# Substitutions in a minibinder against a Fluviicola DUF4625 protein

Target, a DUF4625 domain-containing protein from Fluviicola: MNKMVRKIGFMSVIAVLLVMGSCKKKDPSILKVFVRSANNELVNNAKVILIADVDSEPATPAYVDTVQSNSSGFATFDMQEFFDLLGKKETTGYFDVLVKKDTSEGSGYIRCRAHITNVITINLN

Starting minibinder, 79 residues: MKKIFAFLYDIKTREFLGIVDLTGFTKADRFKAVDKLPDDVVFINASEKDAKEFTKKPSKYKFELDENGRLTGIIKLKQ

A model of the two together, with the target as the first chain:
């Protein structure tokens, strides 16, 4: 069996560990969108579209993304790219959420905050 | 006025089909635009600069995508 952990005293290994250990991460910025049918059933493979409200207060930078809902009836957006657009002062963005599946559709509006999992449920008509 | 552009991307063929300008659409108009999309076509964020450059000369650009098909970069090809 390898004695790898106890042997990590070499300078080259220390350098690698220092690089890996220098990161202090905040929680990921996530938006989960749950999709329900008119009959309140979970909806798989719905097209979920996120569109920034550029007229919000404070203004949200322009941003568009699409994710399909999964078999558990939700879509997950990684919001890292969006929050990278914001300056240090702003940790919030405002979004329209549009959902389509076949002839059914729904919409919602959410204030997303950085470094948390934001959640919204959209019912289709 | 703040511009909202999106690339039209086919997740099955992995091809960029064009640019859509969503600026000033009402919520109803945006739903109509979404309704007209083929099932495998999605919106991906496009900066105004990238939208203009793509429209000018789409063949000069190669799009980098991650394993999930999301845009991670745009490379301007030489020549």
């Amino acid at each position: 069996m390898n004695k790898m952990v106890r042997k990590i005293g070499f300078m080259s290994v220390i350098a690698v560990l220092l690089v890996m250990g220098s990161c202090k991460k905040k929680d990921p910025s996530i938006l989960k969108v749950f999709v329900r049918s008119a009959n309140n059933e979970l909806v798989n493979n719905a097209k979920v579209i996120l569109i920034a409200d550029v007229d919000s207060e404070p203004a949200t930078p322009a941003y568009v993304d699409t994710v399909q809902s999964n078999s558990s009836g939700f879509a997950t957006f990684d919001m890292q790219e969006f929050f990278d657009l914001l300056g240090k002062k702003e940790t919030t963005g405002y979004f329209d959420v549009l959902v389509k599946k076949d002839t059914s559709e729904g919409s919602g509006y959410i204030r997303c905050r950085a470094h948390i999992t934001n959640v919204i449920t959209i019912n289709l008509n | 006025m703040k511009k909202i552009f999106a690339f039209l991307y086919d997740i099955k063929t992995r091809e960029f089909l064009g640019i859509v300008d969503l600026t000033g659409f009402t919520k109803a108009d945006r739903f109509k635009a979404v309704d007209k999309l083929p099932d495998d076509v999605v919106f991906i964020n496009a900066s105004e600069k990238d939208a203009k450059e793509f429209t000018k000369k789409p063949s000069k650009y190669k799009f980098e995508l991650d394993e999930n098909g999301r845009l991670t970069g745009i490379i301007k090809l030489k020549q």

The site lies mainly on the target's strands. Binder strand 3 runs along target Tyr63 to Thr66, while binder helix 1 covers target Ile49, Ile51 and Leu98, a hydrophobic patch bordered by charged residues. All structures and binding outcomes here are computed rather than measured.

Each step makes substitutions in the best binder so far, called the reference.

## Step 1

Phe54 to Tyr and Asp66 to Ile alter helix 2 and strand 4, where neither old residue steadily touches the target. The pair is predicted to enhance binding and is carried forward. Neither new residue makes steady contact, although binder Ile4 gains packing against target Val64. The contacts do not clearly explain the improvement.

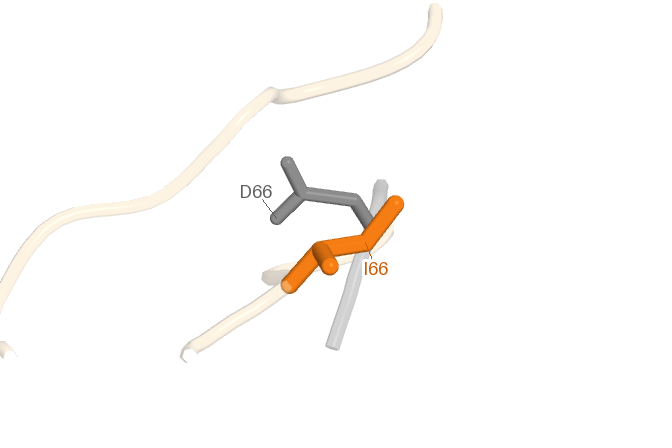
Asp66 to Ile, old side chain gray and new orange; target residues, blue in close-ups, are too distant to be drawn. Only one of the repeated predictions is pictured each time, with dashes for its possible hydrogen bonds; the text counts only contacts that most of the models share.

## Step 2

Ile4 to Met, Phe31 to Tyr, Asp35 to Asn and Asn45 to Glu replace residues touching target Ala62, Leu98, Lys100 and Val64, respectively, among others. The set greatly weakens predicted binding, and the reference stands. No reliable complex emerges. Losing the salt bridge to target Lys100 may contribute, but no substitution is isolated.

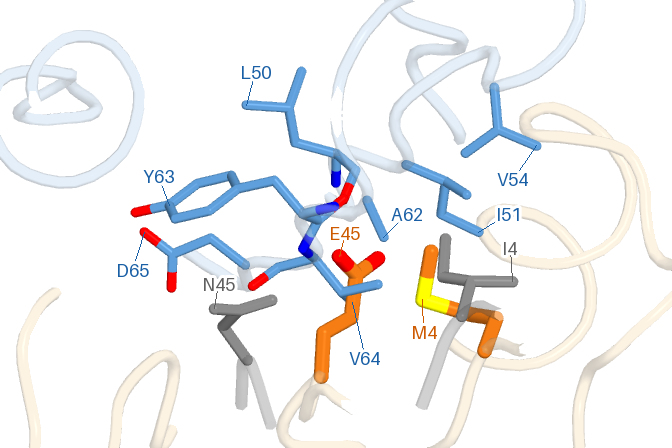
Ile4 to Met and Asn45 to Glu, overlaid on the earlier pose near target Val54 and Ala62 to Asp65.

## Step 3

Lys3 to Trp and Leu22 to Val change marginal contacts. They accompany Phe31 to Ala, on target Leu98 and Glu105 to Ser107, and Arg70 to Phe, where arginine hydrogen-bonds to the target Thr76 backbone. Predicted binding is much weaker, and the set is dropped. The binder has no dependable placement, possibly because alanine leaves the ring's space empty.

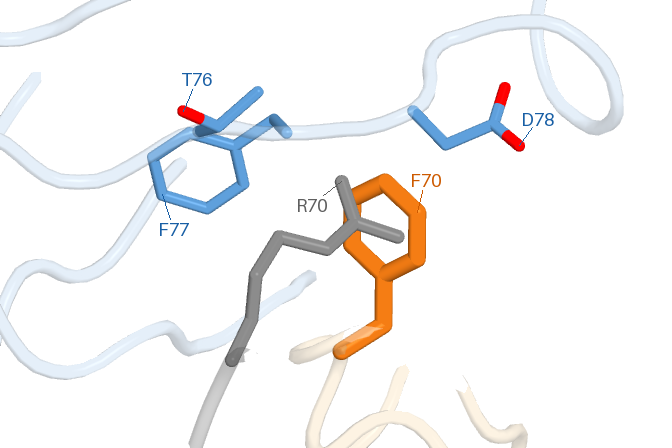
Arg70 to Phe, overlaid on the earlier pose beside target Thr76, Phe77 and Asp78.

## Step 4

Val34 to Tyr enlarges a helix 1 residue resting on target Ile49, Leu98 and Lys100. Against the reference, it is predicted to give a far poorer binder and is not kept. The binding position becomes uncertain, suggesting that this space cannot accommodate a bulky, polar-tipped ring.

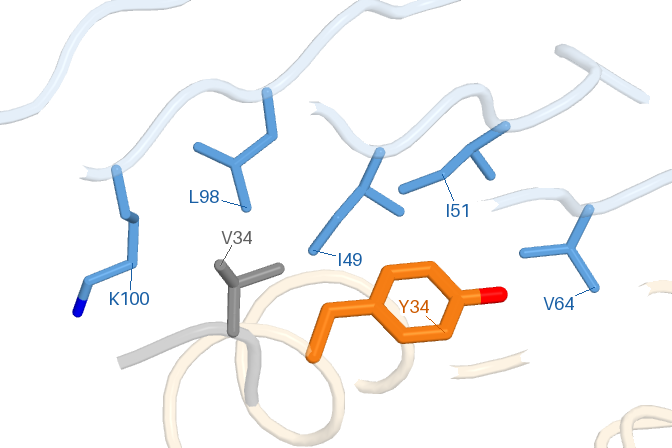
Val34 to Tyr among target Ile49, Ile51, Val64, Leu98 and Lys100.

## Step 5

Lys27 to Gln and Phe31 to Asn alter helix residues that graze target Asp96 and cover target Leu98, respectively. Phe43 to Tyr and Asn45 to Gly alter strand residues paired with target Thr66 and Val64. Computed affinity falls sharply, so the reference holds. No convincing pose forms, perhaps because helix packing and strand pairing are disturbed together.

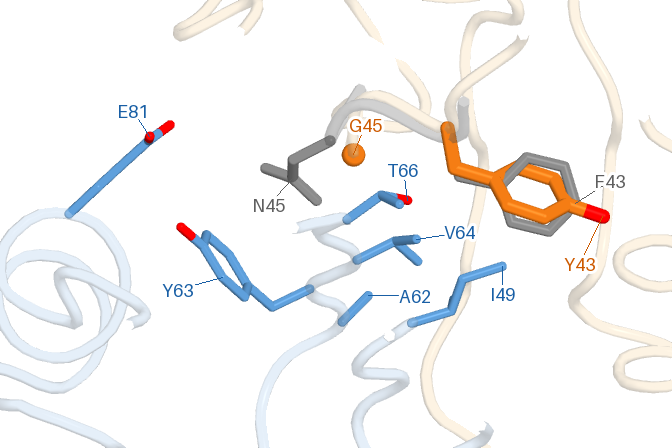
Phe43 to Tyr and Asn45 to Gly, overlaid on the earlier pose near target Ile49, Val64 and Thr66.

## Step 6

Ile4 to Leu changes a loop residue lying against target Ala62 and Val64. The variant is expected to bind about as strongly as the reference, which is retained. Leucine keeps both contacts, consistent with its similar size and hydrophobicity. A new salt bridge between binder Lys76 and target Glu81 brings no evident benefit.

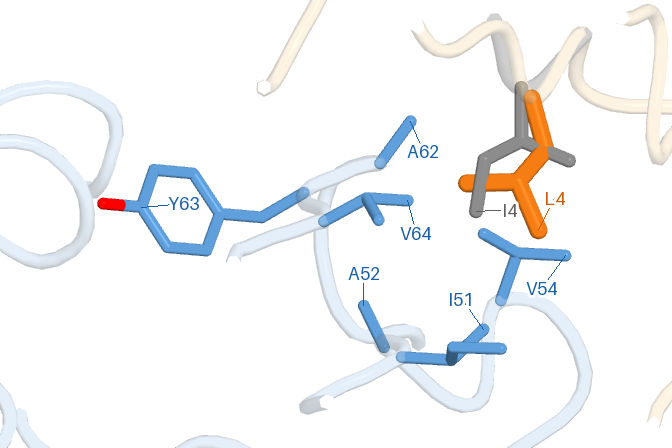
Ile4 to Leu near target Val54, Ala62 and Val64.

## Step 7

Lys2 to Trp replaces a loop residue leaning on target Val54. The prediction is reduced binding, and lysine stays. The complex cannot be placed confidently; a rigid indole may fit here less readily than a flexible chain.

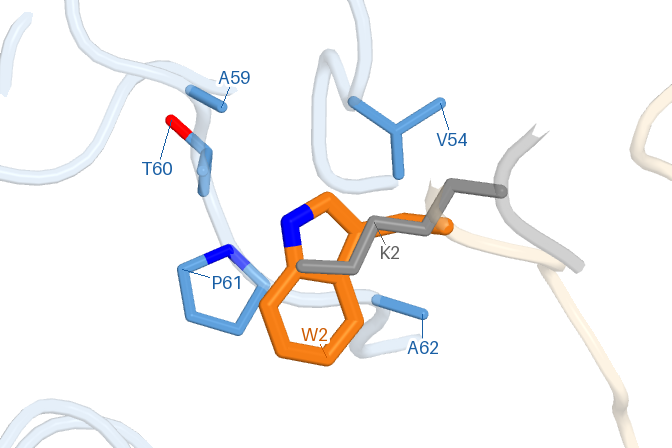
Lys2 to Trp, overlaid on the earlier pose near target Val54 and Pro61.

## Step 8

Arg30 to Phe, Phe31 to Trp, Val34 to Ile and Phe43 to Leu rework the cluster covering target Ile49, Ile51, Val64 and Leu98. Binder Arg30 also forms a salt bridge with target Asp96. The set strengthens modelled binding and becomes the reference.

Binder Phe30 sits on target Ile51, Trp31 on target Leu98, Glu105 and Gly106, and Ile34 on target Ile49 and Leu98. Binder Leu43 leaves target Ile49 but keeps its contact with Val64 and its backbone pairing with Thr66. Binder Lys27 gains a hydrogen bond to target Ser107. Better hydrophobic fit plausibly outweighs the lost arginine salt bridge, though no single substitution can be credited.

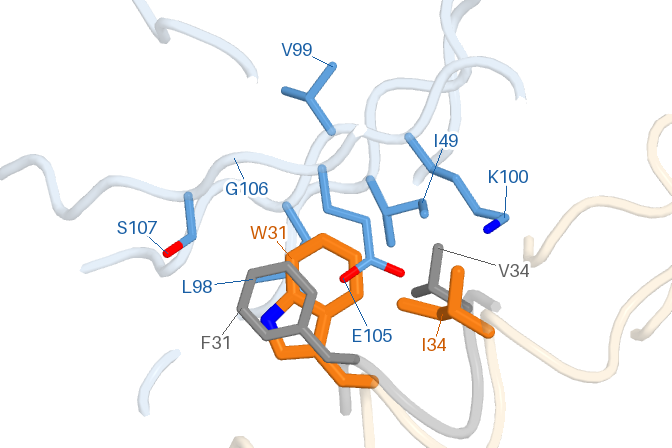
Phe31 to Trp and Val34 to Ile beside target Ile49, Leu98 and Glu105 to Ser107.

## Step 9

Arg70 to Asn shortens a loop residue that forms a salt bridge with target Asp65, touches target Val67 and hydrogen-bonds to the target Asp78 backbone. Predicted binding is much stronger, making this the new reference. Asparagine hydrogen-bonds to target Asp65, keeps the backbone bond and packs against target Asp78. A short amide probably satisfies these partners with less flexibility to lose.

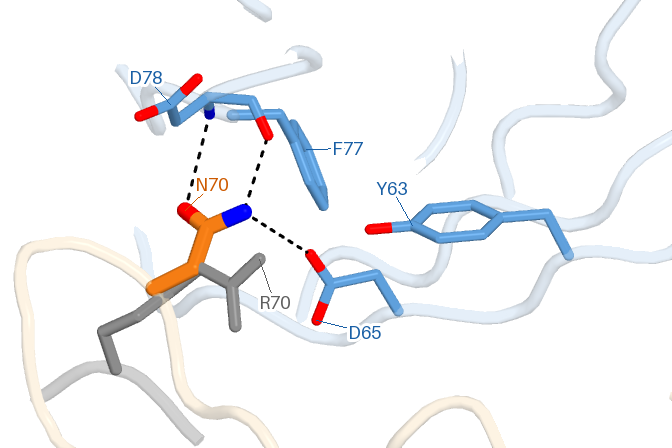
Arg70 to Asn near target Asp65 and Asp78, with the old binder overlaid on the new pose.

## Step 10

Ile11 to Leu changes a residue grazing target Gln68, and Asn70 to Gln lengthens the amide bonded to target Asp65 and Asp78. The pair is predicted to make a far poorer binder and is discarded. The pose shifts, with binder Leu11 against target Gln68 and binder Gln70 against the target's own Asn70. The extra methylene may spoil the hydrogen-bond geometry.

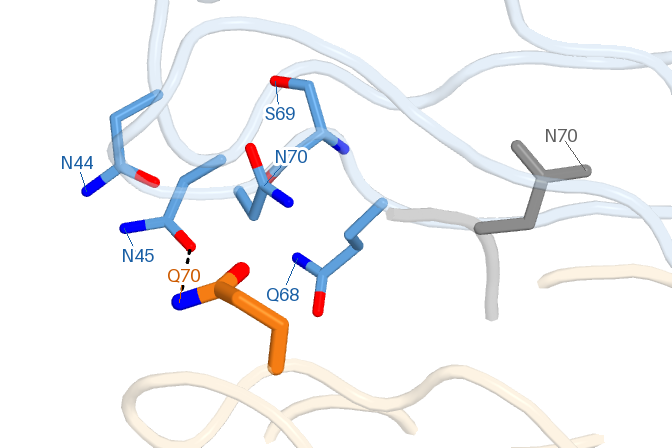
Asn70 to Gln near target Gln68 to Asn70, with the old binder overlaid on the new pose.

## Step 11

Ile4 to Leu, now at a contact with target Val54 and Ala62, joins Lys76 to Glu, at a position without steady contact. Predicted affinity drops steeply, and neither is kept. The binder shifts, and its Leu4 meets target Ala62 and Tyr63. Leucine was tolerated on an earlier reference, so suspicion falls on the charge reversal, although binder Glu76 makes no steady contact that would confirm this.

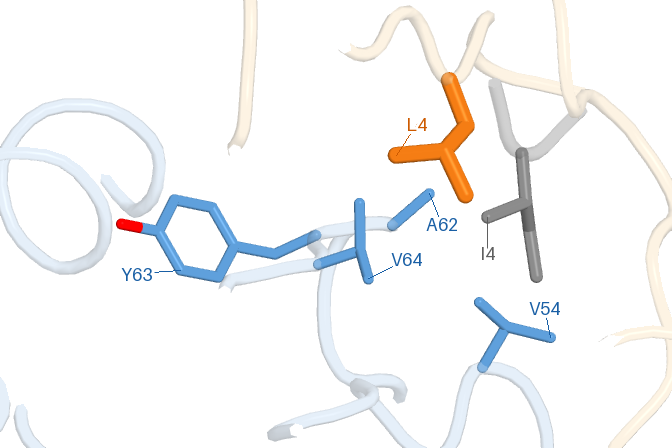
Ile4 to Leu beside target Val54, Ala62, Tyr63 and Val64.

## Step 12

Lys2 to Ile alters the contact with target Val54, and Lys27 to Ala replaces the partner of target Asp96 and Ser107. Ile34 to Val and Leu43 to Ala trim residues covering target Ile49, Leu98 and Val64. The variant is expected to bind much more weakly than the reference, which stands. Binder Ile2 keeps its contact, but Ala27 loses the polar bonds, and Val34 and Ala43 lose their hydrophobic partners. These losses probably add up.

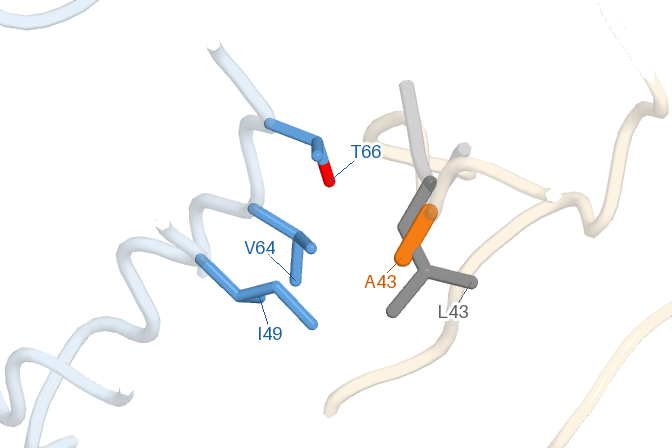
Leu43 to Ala near target Ile49, Val64 and Thr66.

## Step 13

Lys2 to Tyr, Trp31 to Lys and Asn45 to Val replace partners of target Val54, Leu98 and Val64, while Thr72 to Lys changes a faint contact with target Glu81. The prediction is greatly reduced binding, and the set is dropped. In a shifted pose, binder Lys31 only brushes the hydrophobic patch and Val45 lacks the hydrogen bonds to target Val64. Either could contribute.

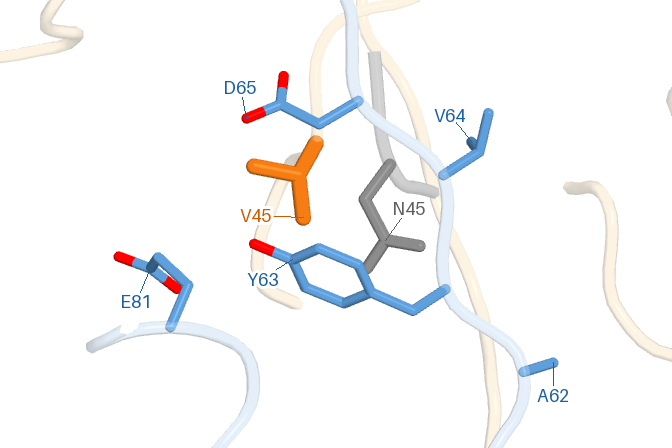
Asn45 to Val beside target Tyr63, Val64, Asp65 and Glu81.

## Step 14

Lys2 to Leu, Phe5 to Val, Asp39 to Glu and Val42 to Ser change residues touching target Val54, Val64 (lightly), Lys47 and Thr66, respectively. Together they greatly weaken computed binding and are not retained. The binder moves, bringing its Leu2 onto target Pro61, while its Glu39 still faces the like charge of target Asp102. Lost packing by binder Ile4 and Ala6 may be part of the cost.

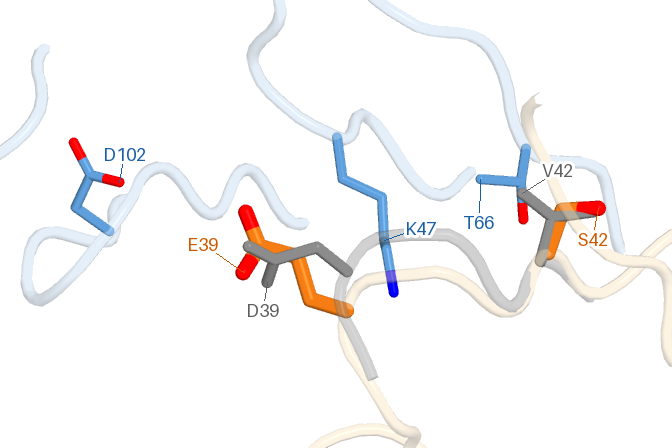
Asp39 to Glu and Val42 to Ser near target Lys47, Thr66 and Asp102.

## Step 15

Val42 to Ile adds one carbon to a strand residue resting on target Thr66. Predicted binding is much weaker, so valine stays. Isoleucine also reaches target Lys47, but binder Ala6 loses target Val64 and binder Asn70 loses its bond to target Asp65. The added bulk may disturb how the strands seat together.

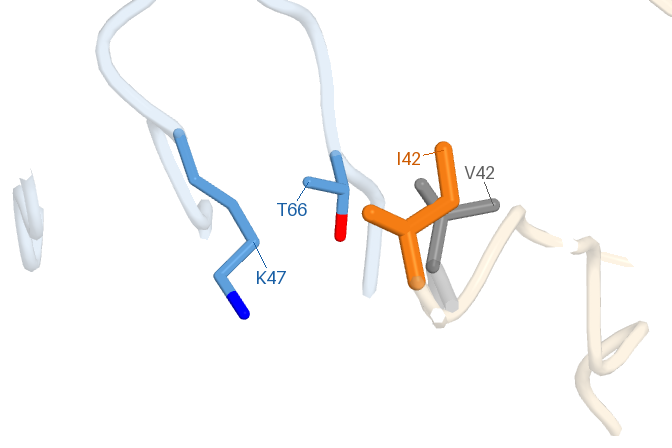
Val42 to Ile beside target Lys47 and Thr66.

## Step 16

Ile11 to Leu, at the light contact with target Gln68, accompanies Gly73 to Ala, where glycine has no steady partner. The pair is predicted to give a poorer binder than the reference and is set aside. Leucine settles against target Gln68 and alanine makes no steady contact. Binder Lys2, Ala6 and Asn70 lose contacts with target Val54, Val64 and Asp65, which likely outweighs the gains.

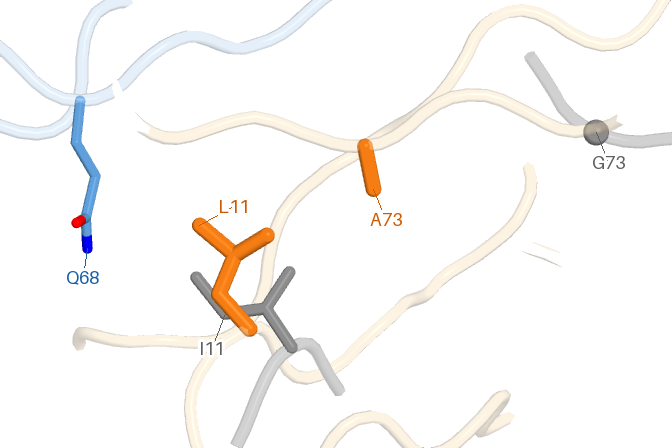
Ile11 to Leu and Gly73 to Ala, with target Gln68.

## Step 17

Asn70 to Gln, at the hydrogen bonds to target Asp65 and Asp78, is combined with Gly73 to Ala, which lies outside the steady contacts. Modelled affinity falls sharply, leaving the reference unchanged. The pose shifts, and glutamine only skims target residues such as Val67 and Thr76. Both glutamine pairs fare worse than the pair in step 16, implicating the longer amide, although it is never tested alone.

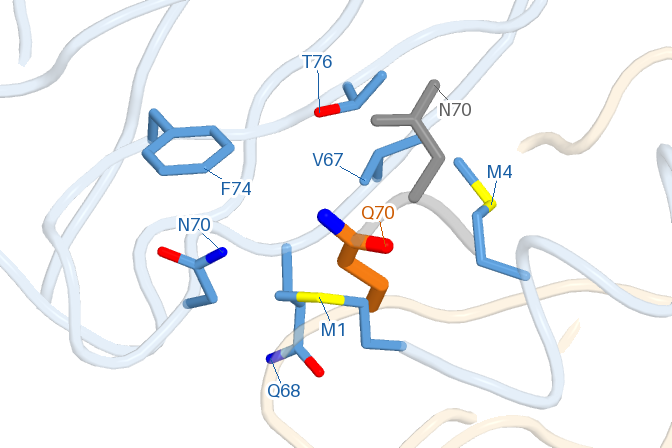
Asn70 to Gln near target Val67, Phe74 and Thr76, with the old binder overlaid on the new pose.

## Step 18

Lys2 to Phe, Phe5 to Tyr and Phe30 to His alter contacts with target Val54, Val64 (faint) and Ile51, while Asn45 to Asp replaces an amide bonded to the target Val64 backbone. The variant is expected to bind much more weakly and is rejected. The pose shifts, and binder Phe2 moves to target Pro61. Binder Asp45 keeps its backbone pairing, but its side chain cannot donate a hydrogen bond and lies near target Asp65, a plausible penalty.

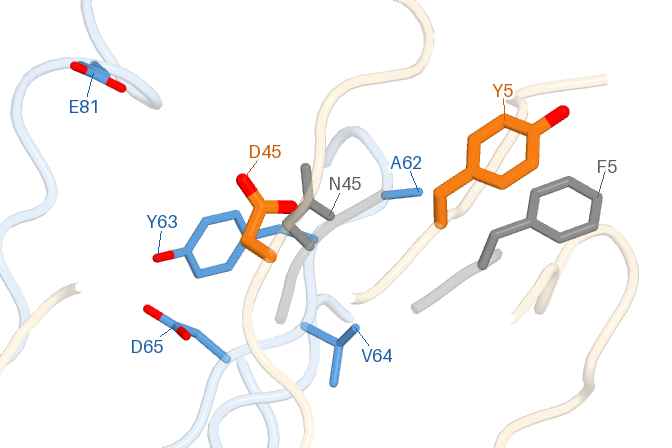
Asn45 to Asp and Phe5 to Tyr near target Tyr63, Val64 and Asp65.

## Final design and target preferences

The best design is the reference from step 9: MKKIFAFLYDIKTREFLGIVDLTGFTKADFWKAIDKLPDDVVLINASEKDAKEYTKKPSKYKFELIENGNLTGIIKLKQ

It carries Arg30 to Phe, Phe31 to Trp, Val34 to Ile, Phe43 to Leu, Phe54 to Tyr, Asp66 to Ile and Arg70 to Asn. Its predicted binding is far better than the starting design's, with a confidently modelled interface.

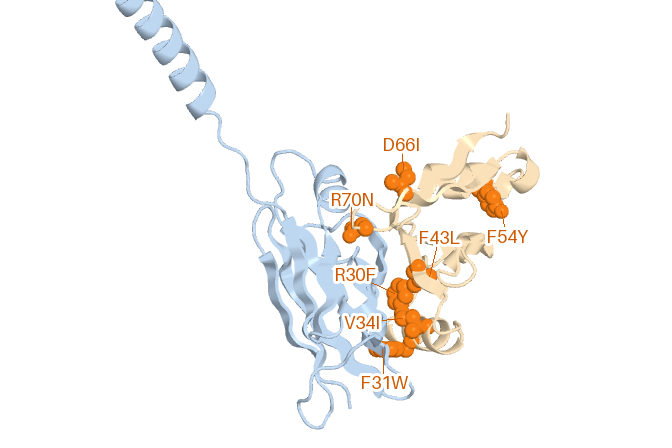
The final complex, target pale blue and binder pale orange, with side chains that differ from the start as orange spheres.

The predictions favor a hydrophobic cluster over target Ile49, Ile51, Val64 and Leu98, with aromatics at binder positions 30 and 31 and medium aliphatics at 34 and 43, supported as a group. At its edge, binder Lys27 and Asp35 complement target Asp96 and Lys100. They also favor backbone pairing with target Val64 and Thr66, using a binder strand with compact Val42 and hydrogen-bond-donating Asn45. The clearest single preference is a short amide at binder position 70, reaching target Asp65 and Asp78.

The predictions disfavor tyrosine at binder position 34, isoleucine at 42 and tryptophan at 2, each tested alone. Combined substitutions argue less directly against glutamine at 70, small or polar residues at 31, and replacing binder Asn45. A new peripheral contact appears to be worth little when established ones are lost.